# Mutations in a nanobody directed at a halobacterial output domain

The starting design is a 121-residue nanobody that sits with CDR2 against helices of its target, a halobacterial output domain-containing protein, and CDR3 along a neighbouring loop. All structures and effects on binding described here are computed predictions, not laboratory measurements.

Target sequence: MSSAVDSAADRPTHHLHHDWSGEEWASDRIVQAIAEYENEHLEDLPPLSNSINPEAIDSAFESTDGSAGKAGCITFSYYGYTVLVQSTGQILIKKN

Starting binder sequence: AVQLQASGGGFVQPGGSLRLSCAASGFLISDAAMGWFRQAPGKEREFVSSIRSVTGVTNYADSVKGRFTISRDNSKNTVYLQMNSLRAEDTATYYCAKVPGKREYEPSDYWGQGTQVTVSS

Predicted complex (target, then binder):
């Protein structure tokens, strides 16, 4: 047996920390990460919009008036992964 | 070397259409956010449109929303700007550029050679 991917319970959970104030979009980072995990080019992956509106992820916790952002999380499936995005910037990505 | 070459400009009457192309070499457009900018004589360069590198989400200046459409073809390493319902105020030299992430209106170091769009009766 050559791979831990033979068991769903043993598959790694990938962790990303995303800075909501930084220069990158969380939605872009998620797709880039999954392309990297699959060792594929970005153009070979299906559009994220088939699974979730990318702007919904990127604006979900944003404050519009300078107050603290909203707490919460978003979960969705994309390209055989379950993705959890937390308002804290923690993003968990696990292959189904 | 990174190069961007904008083309497809021309002379067109008000209400007409043009499609601009921006062929990239030296990098993959799938790896970069891309934008269109324009500059009329005596005016500052202004943002027109952008497309994100990964998700393909687009943004438009208010003055062009509903009339212009940015797109790309990764297999040709080319970004496009479809310009419909052209107006005299769209007359400008149009440039394409890489843009840094969320700062869609702040192009990077590499500009395409501009292409002239002239809208006149």
């Amino acid at each position: 047996m050559s791979s831990a991917v033979d068991s769903a319970a043993d598959r790694p959970t990938h962790h990303l920390h995303h800075d909501w104030s930084g220069e990158e979009w969380a939605s872009d980072r998620i797709v880039q990460a999954i392309a990297e995990y699959e060792n594929e080019h970005l153009e070979d992956l299906p559009p994220l919009s088939n699974s979730i509106n990318p702007e919904a992820i990127d604006s979900a916790f944003e404050s519009t008036d300078g107050s603290a952002g909203k707490a919460g999380c978003i979960t969705f499936s994309y390209y055989g992964y379950t993705v959890l995005v937390q308002s804290t910037g923690q993003i968990l990505i696990k292959k189904n | 070397a990174v190069q961007l070459q904008a083309s497809g400009g021309g002379f067109v009457q008000p209400g007409g259409s043009l499609r601009l192309s921006c062929a990239a070499s030296g990098f993959l457009i799938s790896d970069a956010a891309m934008g269109w900018f324009r500059q009329a004589p005596g005016k500052e360069r202004e943002f027109v449109s952008s497309i994100r590198s990964v998700t393909g989400v687009t943004n438009y200046a208010d003055s062009v929303k509903g009339r212009f459409t940015i797109s790309r073809d990764n297999s040709k390493n080319t970004v496009y700007l479809q310009m419909n319902s052209l107006r005299a105020e769209d007359t400008a030299t149009y440039y394409c550029a890489k843009v840094p992430g969320k700062r869609e209106y702040e192009p990077s170091d590499y500009w395409g050679q501009g292409t002239q769009v002239t809208v006149s009766s």

Numbering runs sequentially along each chain, not by an antibody convention. Binder R52, V54, T55 and V57 form the CDR2 contacts, while K102 and R103 meet the target loop spanning W20 to W25. Each variant is made from, and compared with, the best design so far, called the parent.

## R52V and E104W

Binder R52 rests on target W25 and forms a salt bridge with D58, while binder E104 grazes W25. Carrying both mutations, the binder forms a far weaker predicted interaction than the parent. No reliable pose emerges. Losing the salt bridge is a plausible cause, though the bulky tryptophan may contribute.

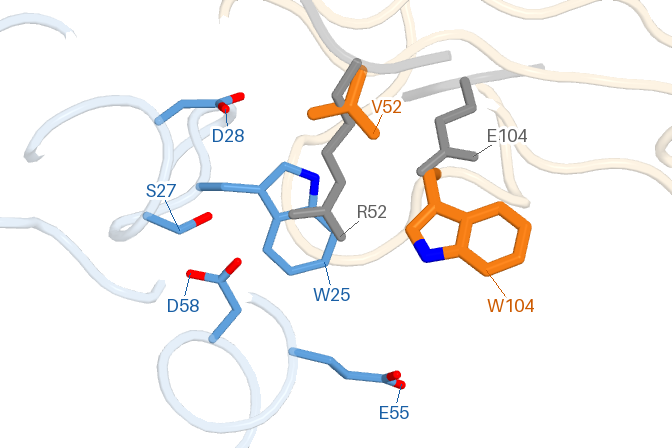
R52V and E104W near target W25 and D58, with old side chains gray, new ones orange and target residues blue. Only one of the repeated predictions is pictured each time, with dashes for its possible hydrogen bonds; a bond that most other predictions lack is treated as absent in the text.

## V57H

Binder V57 lies against target P54 and E55. With V57H, the binder is expected to attach less firmly. Its placement becomes uncertain, perhaps because a larger, polar ring fits this helical surface less well than valine.

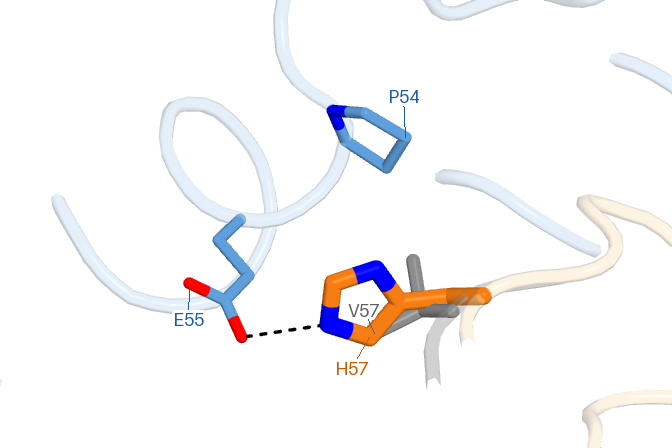
V57H beside target P54 and E55.

## R103S

Binder R103 forms a salt bridge with target E23. Variant R103S behaves as an improved binder in the prediction and becomes the parent. S103 hydrogen-bonds to E23 through both backbone and side chain, and binder K102 gains a backbone bond to it. A short hydroxyl side chain probably lets the loop gather around the carboxylate.

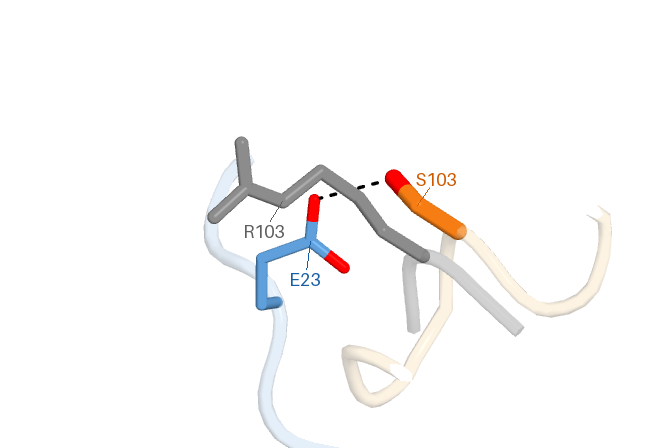
R103S beside target E23.

## T55F

Binder T55 touches target S27, D28 and P54, hydrogen-bonding to D28 through backbone and side chain. As modelled, T55F appears to compromise binding severely. No dependable pose remains. Phenylalanine lacks the hydroxyl that suits D28 and likely crowds the site.

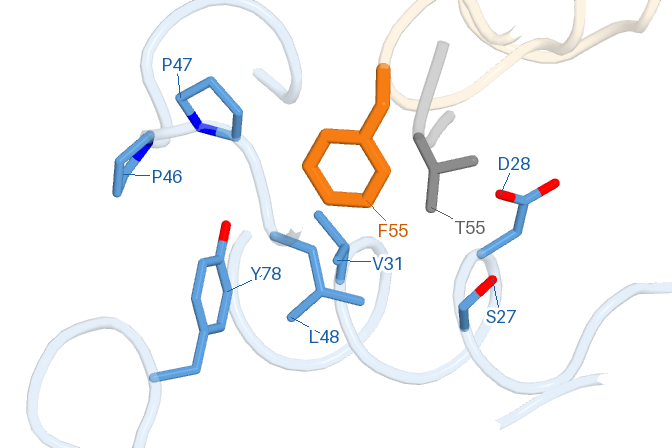
T55F with target S27, D28, V31 and L48.

## K102N

Binder K102 hydrogen-bonds to the backbone of target W20, G22 and E23 and leans on E23 and W25. Put simply, K102N is predicted to make this binder stick much less tightly. The complex is poorly defined. In this parent's loop, asparagine may be too short to reach lysine's partners.

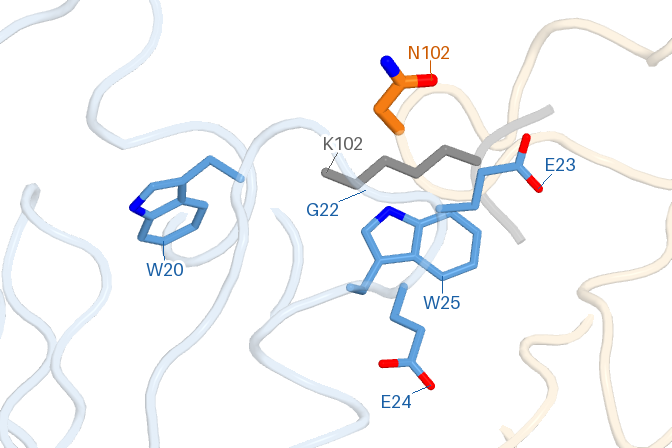
K102N with target W20, G22, E23 and W25.

## G101A

Binder G101 only brushes target E23 and W25. Carrying G101A, the binder forms a weaker modelled interaction than the parent. A101 gains a backbone hydrogen bond to W25, but binder K102 and S103 lose their backbone bonds to E23. The methyl group seems to shift this loop out of register.

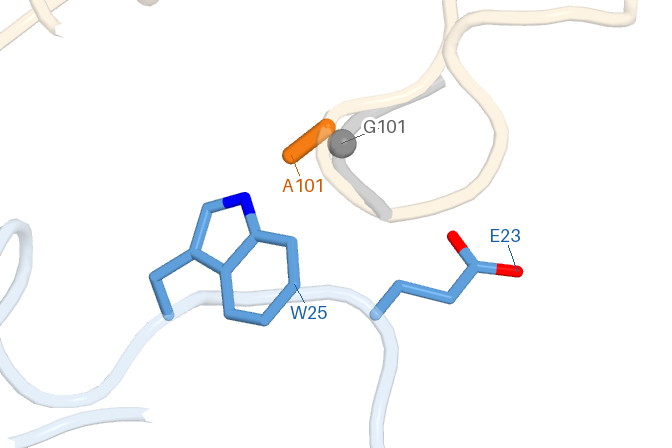
G101A beside target E23 and W25.

## V54L, G101W and K102M

Binder V54 nestles against target D28, V31 and L42, while G101 skims the target loop and K102 bonds to its backbone. With these mutations, the binder is expected to attach far less firmly. It cannot be placed reliably. Methionine forfeits lysine's side-chain hydrogen bonds, and added bulk at the other positions may also interfere.

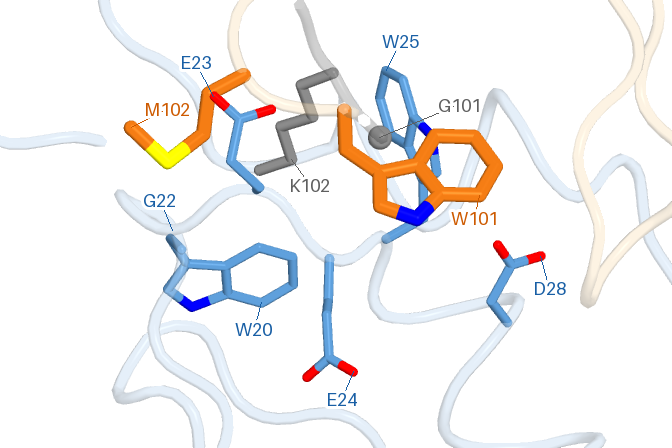
K102M and G101W laid onto the parent's pose, near target W20, E23 and W25.

## P100M and S103R

Binder P100 lightly touches target E23, to which S103 hydrogen-bonds. The double variant behaves as a compromised binder in the prediction. M100 remains marginal, R103 finds no lasting contact, and binder K102 loses a backbone bond to E23. Undoing the serine's network is the likelier cause, although methionine's effect is not isolated.

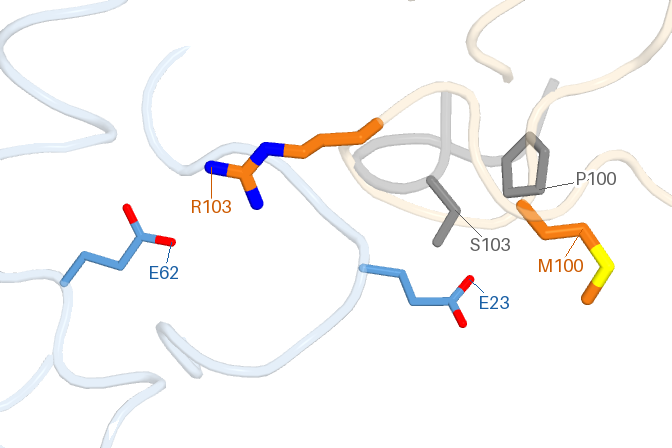
S103R and P100M with target E23 and E62.

## R52Y, G101A and K102R

Binder R52 engages target W25 and D58, while G101 borders the target loop that K102 holds. Together, the mutations appear to compromise predicted binding severely. No clear pose results. Tyrosine cannot keep the salt bridge, and arginine preserves lysine's charge but not its geometry, so several causes are possible.

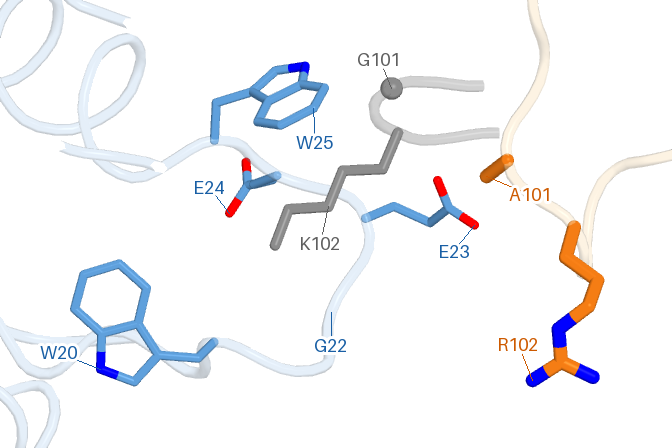
K102R and G101A laid onto the parent's pose, near target G22, E23 and W25.

## G101M and K102F

Binder G101 sits at the edge of target E23 and W25, and K102 bonds to the adjoining backbone. This pair of mutations is predicted to make the binder stick far less tightly. Its position is unresolved, plausibly because hydrophobic side chains offer no donors to the target's carbonyls.

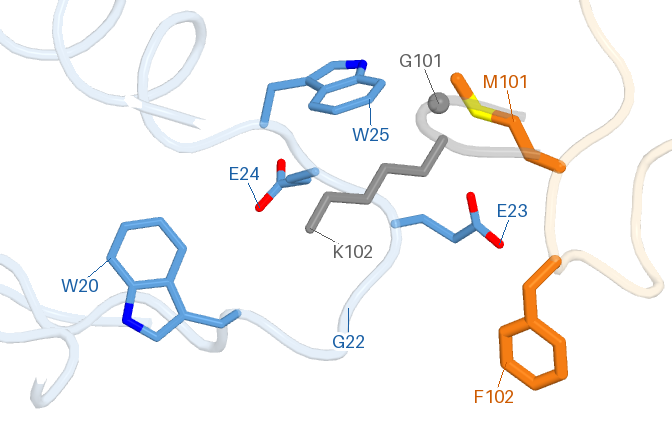
K102F and G101M laid onto the parent's pose, near target W20, G22 and E23.

## S103L and E104M

Binder S103 hydrogen-bonds to target E23, and E104 grazes target W25. Carrying S103L and E104M, the binder forms a weaker computed interaction than the parent. Neither new residue keeps a stable contact, and binder K102 loses a backbone bond to E23. Removal of the serine hydroxyl again offers a likely explanation.

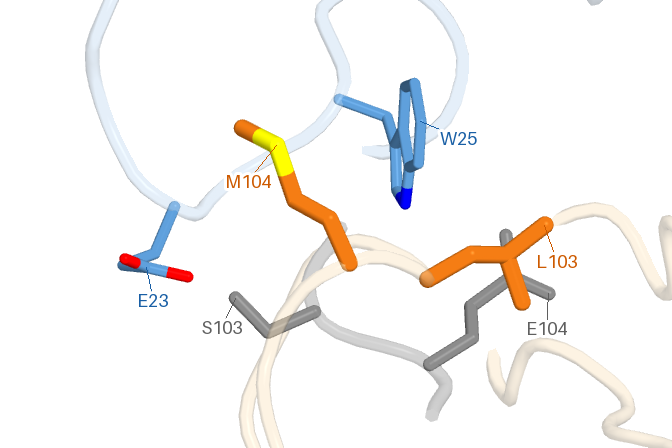
S103L and E104M with target E23 and W25.

## P100N, K102Y and S103I

Binder P100 brushes target E23, while K102 and S103 supply the hydrogen bonds to the target loop. With all three replaced, the binder is expected to attach much less firmly. No trustworthy pose is found, possibly because both bonding side chains disappear at once.

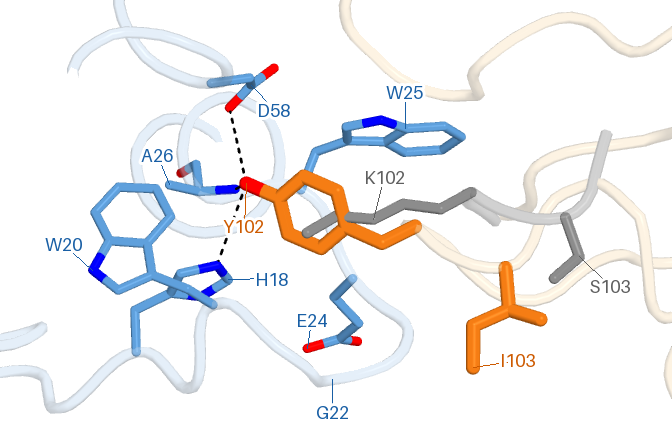
K102Y and S103I with target W20, G22, E24 and W25.

## P100G, G101A and K102N

Binder P100 and G101 make only glancing contact with the target loop, whereas K102 bonds to target W20, G22 and E23. The triple variant behaves as an improved binder in the prediction and becomes the parent.

A101 now pairs backbone to backbone with target E23 and rests against E23, E24 and W25. N102 hydrogen-bonds to the backbone of target W20, S21 and G22, and binder A33 gains contact with W25. G101A and K102N are each unfavorable alone, so replacing rigid proline with glycine may permit a loop shape that suits them, although the pair is never tested with proline retained.

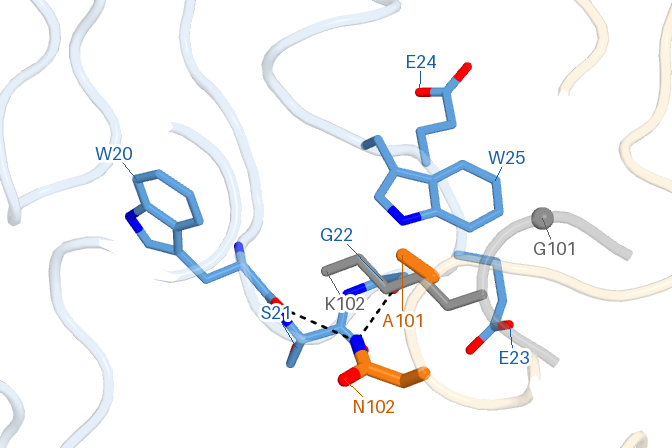
K102N and G101A along target W20 to W25.

## V57R, G100F and E104L

Binder V57 contacts target P54, G100 skims target E23 and W25, and E104 just reaches W25. As modelled, these mutations appear to compromise binding severely. The pose is uncertain. Arginine may crowd the helix, or phenylalanine may restrict the loop, but the effects cannot be separated.

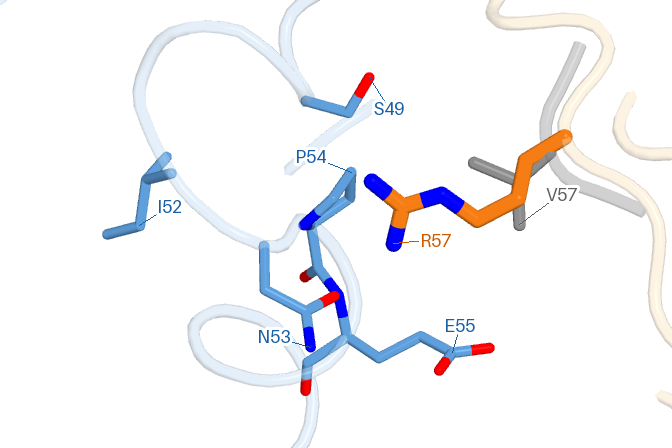
V57R laid onto the parent's pose, near target N53, P54 and E55.

## A101G and N102K

Binder A101 and N102 together line the target loop from W20 to W25. Reverting both is predicted to make the binder stick far less tightly. G101 retains only a faint touch on target E23, and K102 on E23 and E24. G100 thus seems insufficient without its two neighbours.

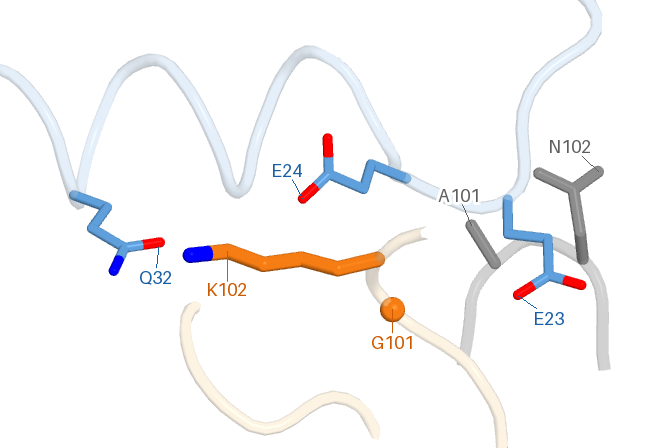
N102K and A101G near target E23, E24 and Q32, with the parent laid onto the new pose.

## A33S

Binder A33, in CDR1, rests on target W25. Carrying A33S, the binder forms a predicted interaction that roughly matches the parent's, and the mutation is not kept. S33 preserves the contact and binder E104 settles against W25, suggesting that either small side chain fits.

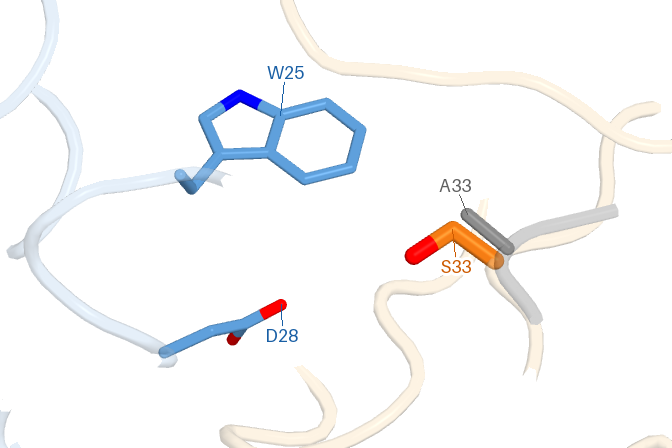
A33S with target W25 and D28.

## G56L and S108L

Neither binder G56, in CDR2, nor S108, in CDR3, contacts the target consistently. With both changed to leucine, the binder is expected to attach more firmly, and it becomes the parent. The leucines make no lasting contact either, but binder R52 gains contact with target D28, V54 with Q32, and A101 adds a backbone hydrogen bond to E23. The effect seems indirect, and the contacts do not reveal which leucine matters or why.

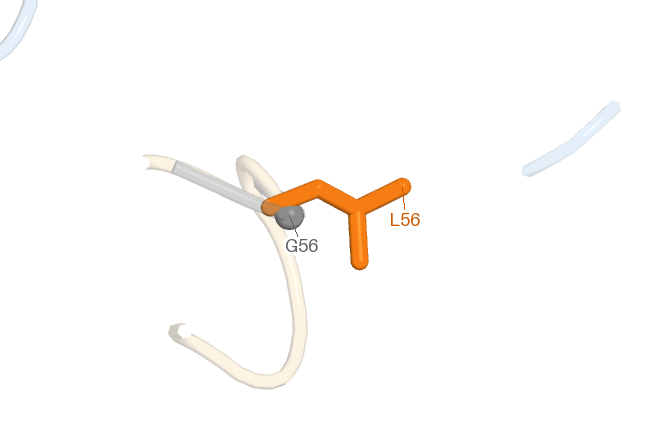
G56L, with no target residue close enough to draw.

## T55P

Binder T55 lies against target S27, D28 and V31 and hydrogen-bonds to D28. Put simply, T55P is predicted to make the binder stick much less tightly. No convincing pose survives, probably because proline has neither the backbone NH nor the hydroxyl that serve D28.

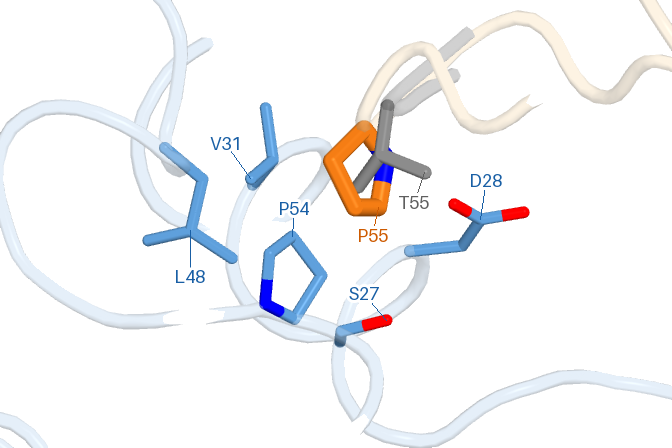
T55P laid onto the parent's pose, near target S27, D28 and V31.

## The final design and the target's preferences

The best design carries G56L, P100G, G101A, K102N, R103S and S108L. It has a confidently modelled interface and is predicted to bind far better than the start.

Final binder sequence: AVQLQASGGGFVQPGGSLRLSCAASGFLISDAAMGWFRQAPGKEREFVSSIRSVTLVTNYADSVKGRFTISRDNSKNTVYLQMNSLRAEDTATYYCAKVGANSEYEPLDYWGQGTQVTVSS

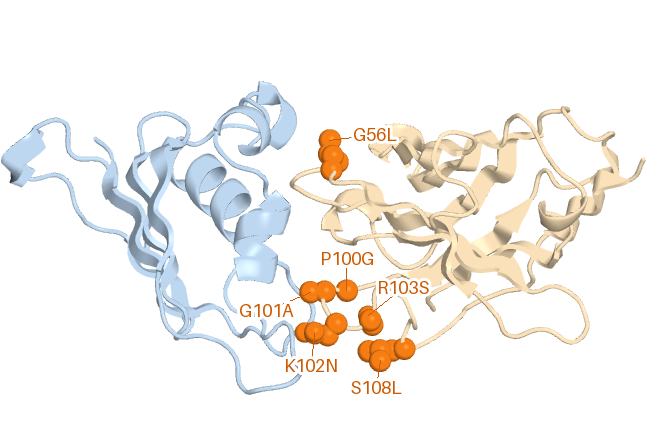
The final complex, with the target pale blue, the binder pale orange and mutated side chains as orange spheres.

Against the target's helices, the predictions favor arginine at binder position 52 to pair with D58 and cover W25, threonine at 55 to hydrogen-bond with D28, and compact hydrophobic valines at 54 and 57. Along the target loop, they favor binder G100, A101 and N102 as a unit that bonds to exposed backbone, followed by serine at 103 for target E23. Alanine or serine at binder position 33 suits target W25, and the leucines at 56 and 108 appear helpful when introduced together.

The predictions disfavor phenylalanine or proline at 55, large polar residues at 57, and combinations that remove R52 or put bulky hydrophobic groups at 100 to 103. They also suggest judging CDR3 mutations in combination, since a residue's fit depends on its neighbours.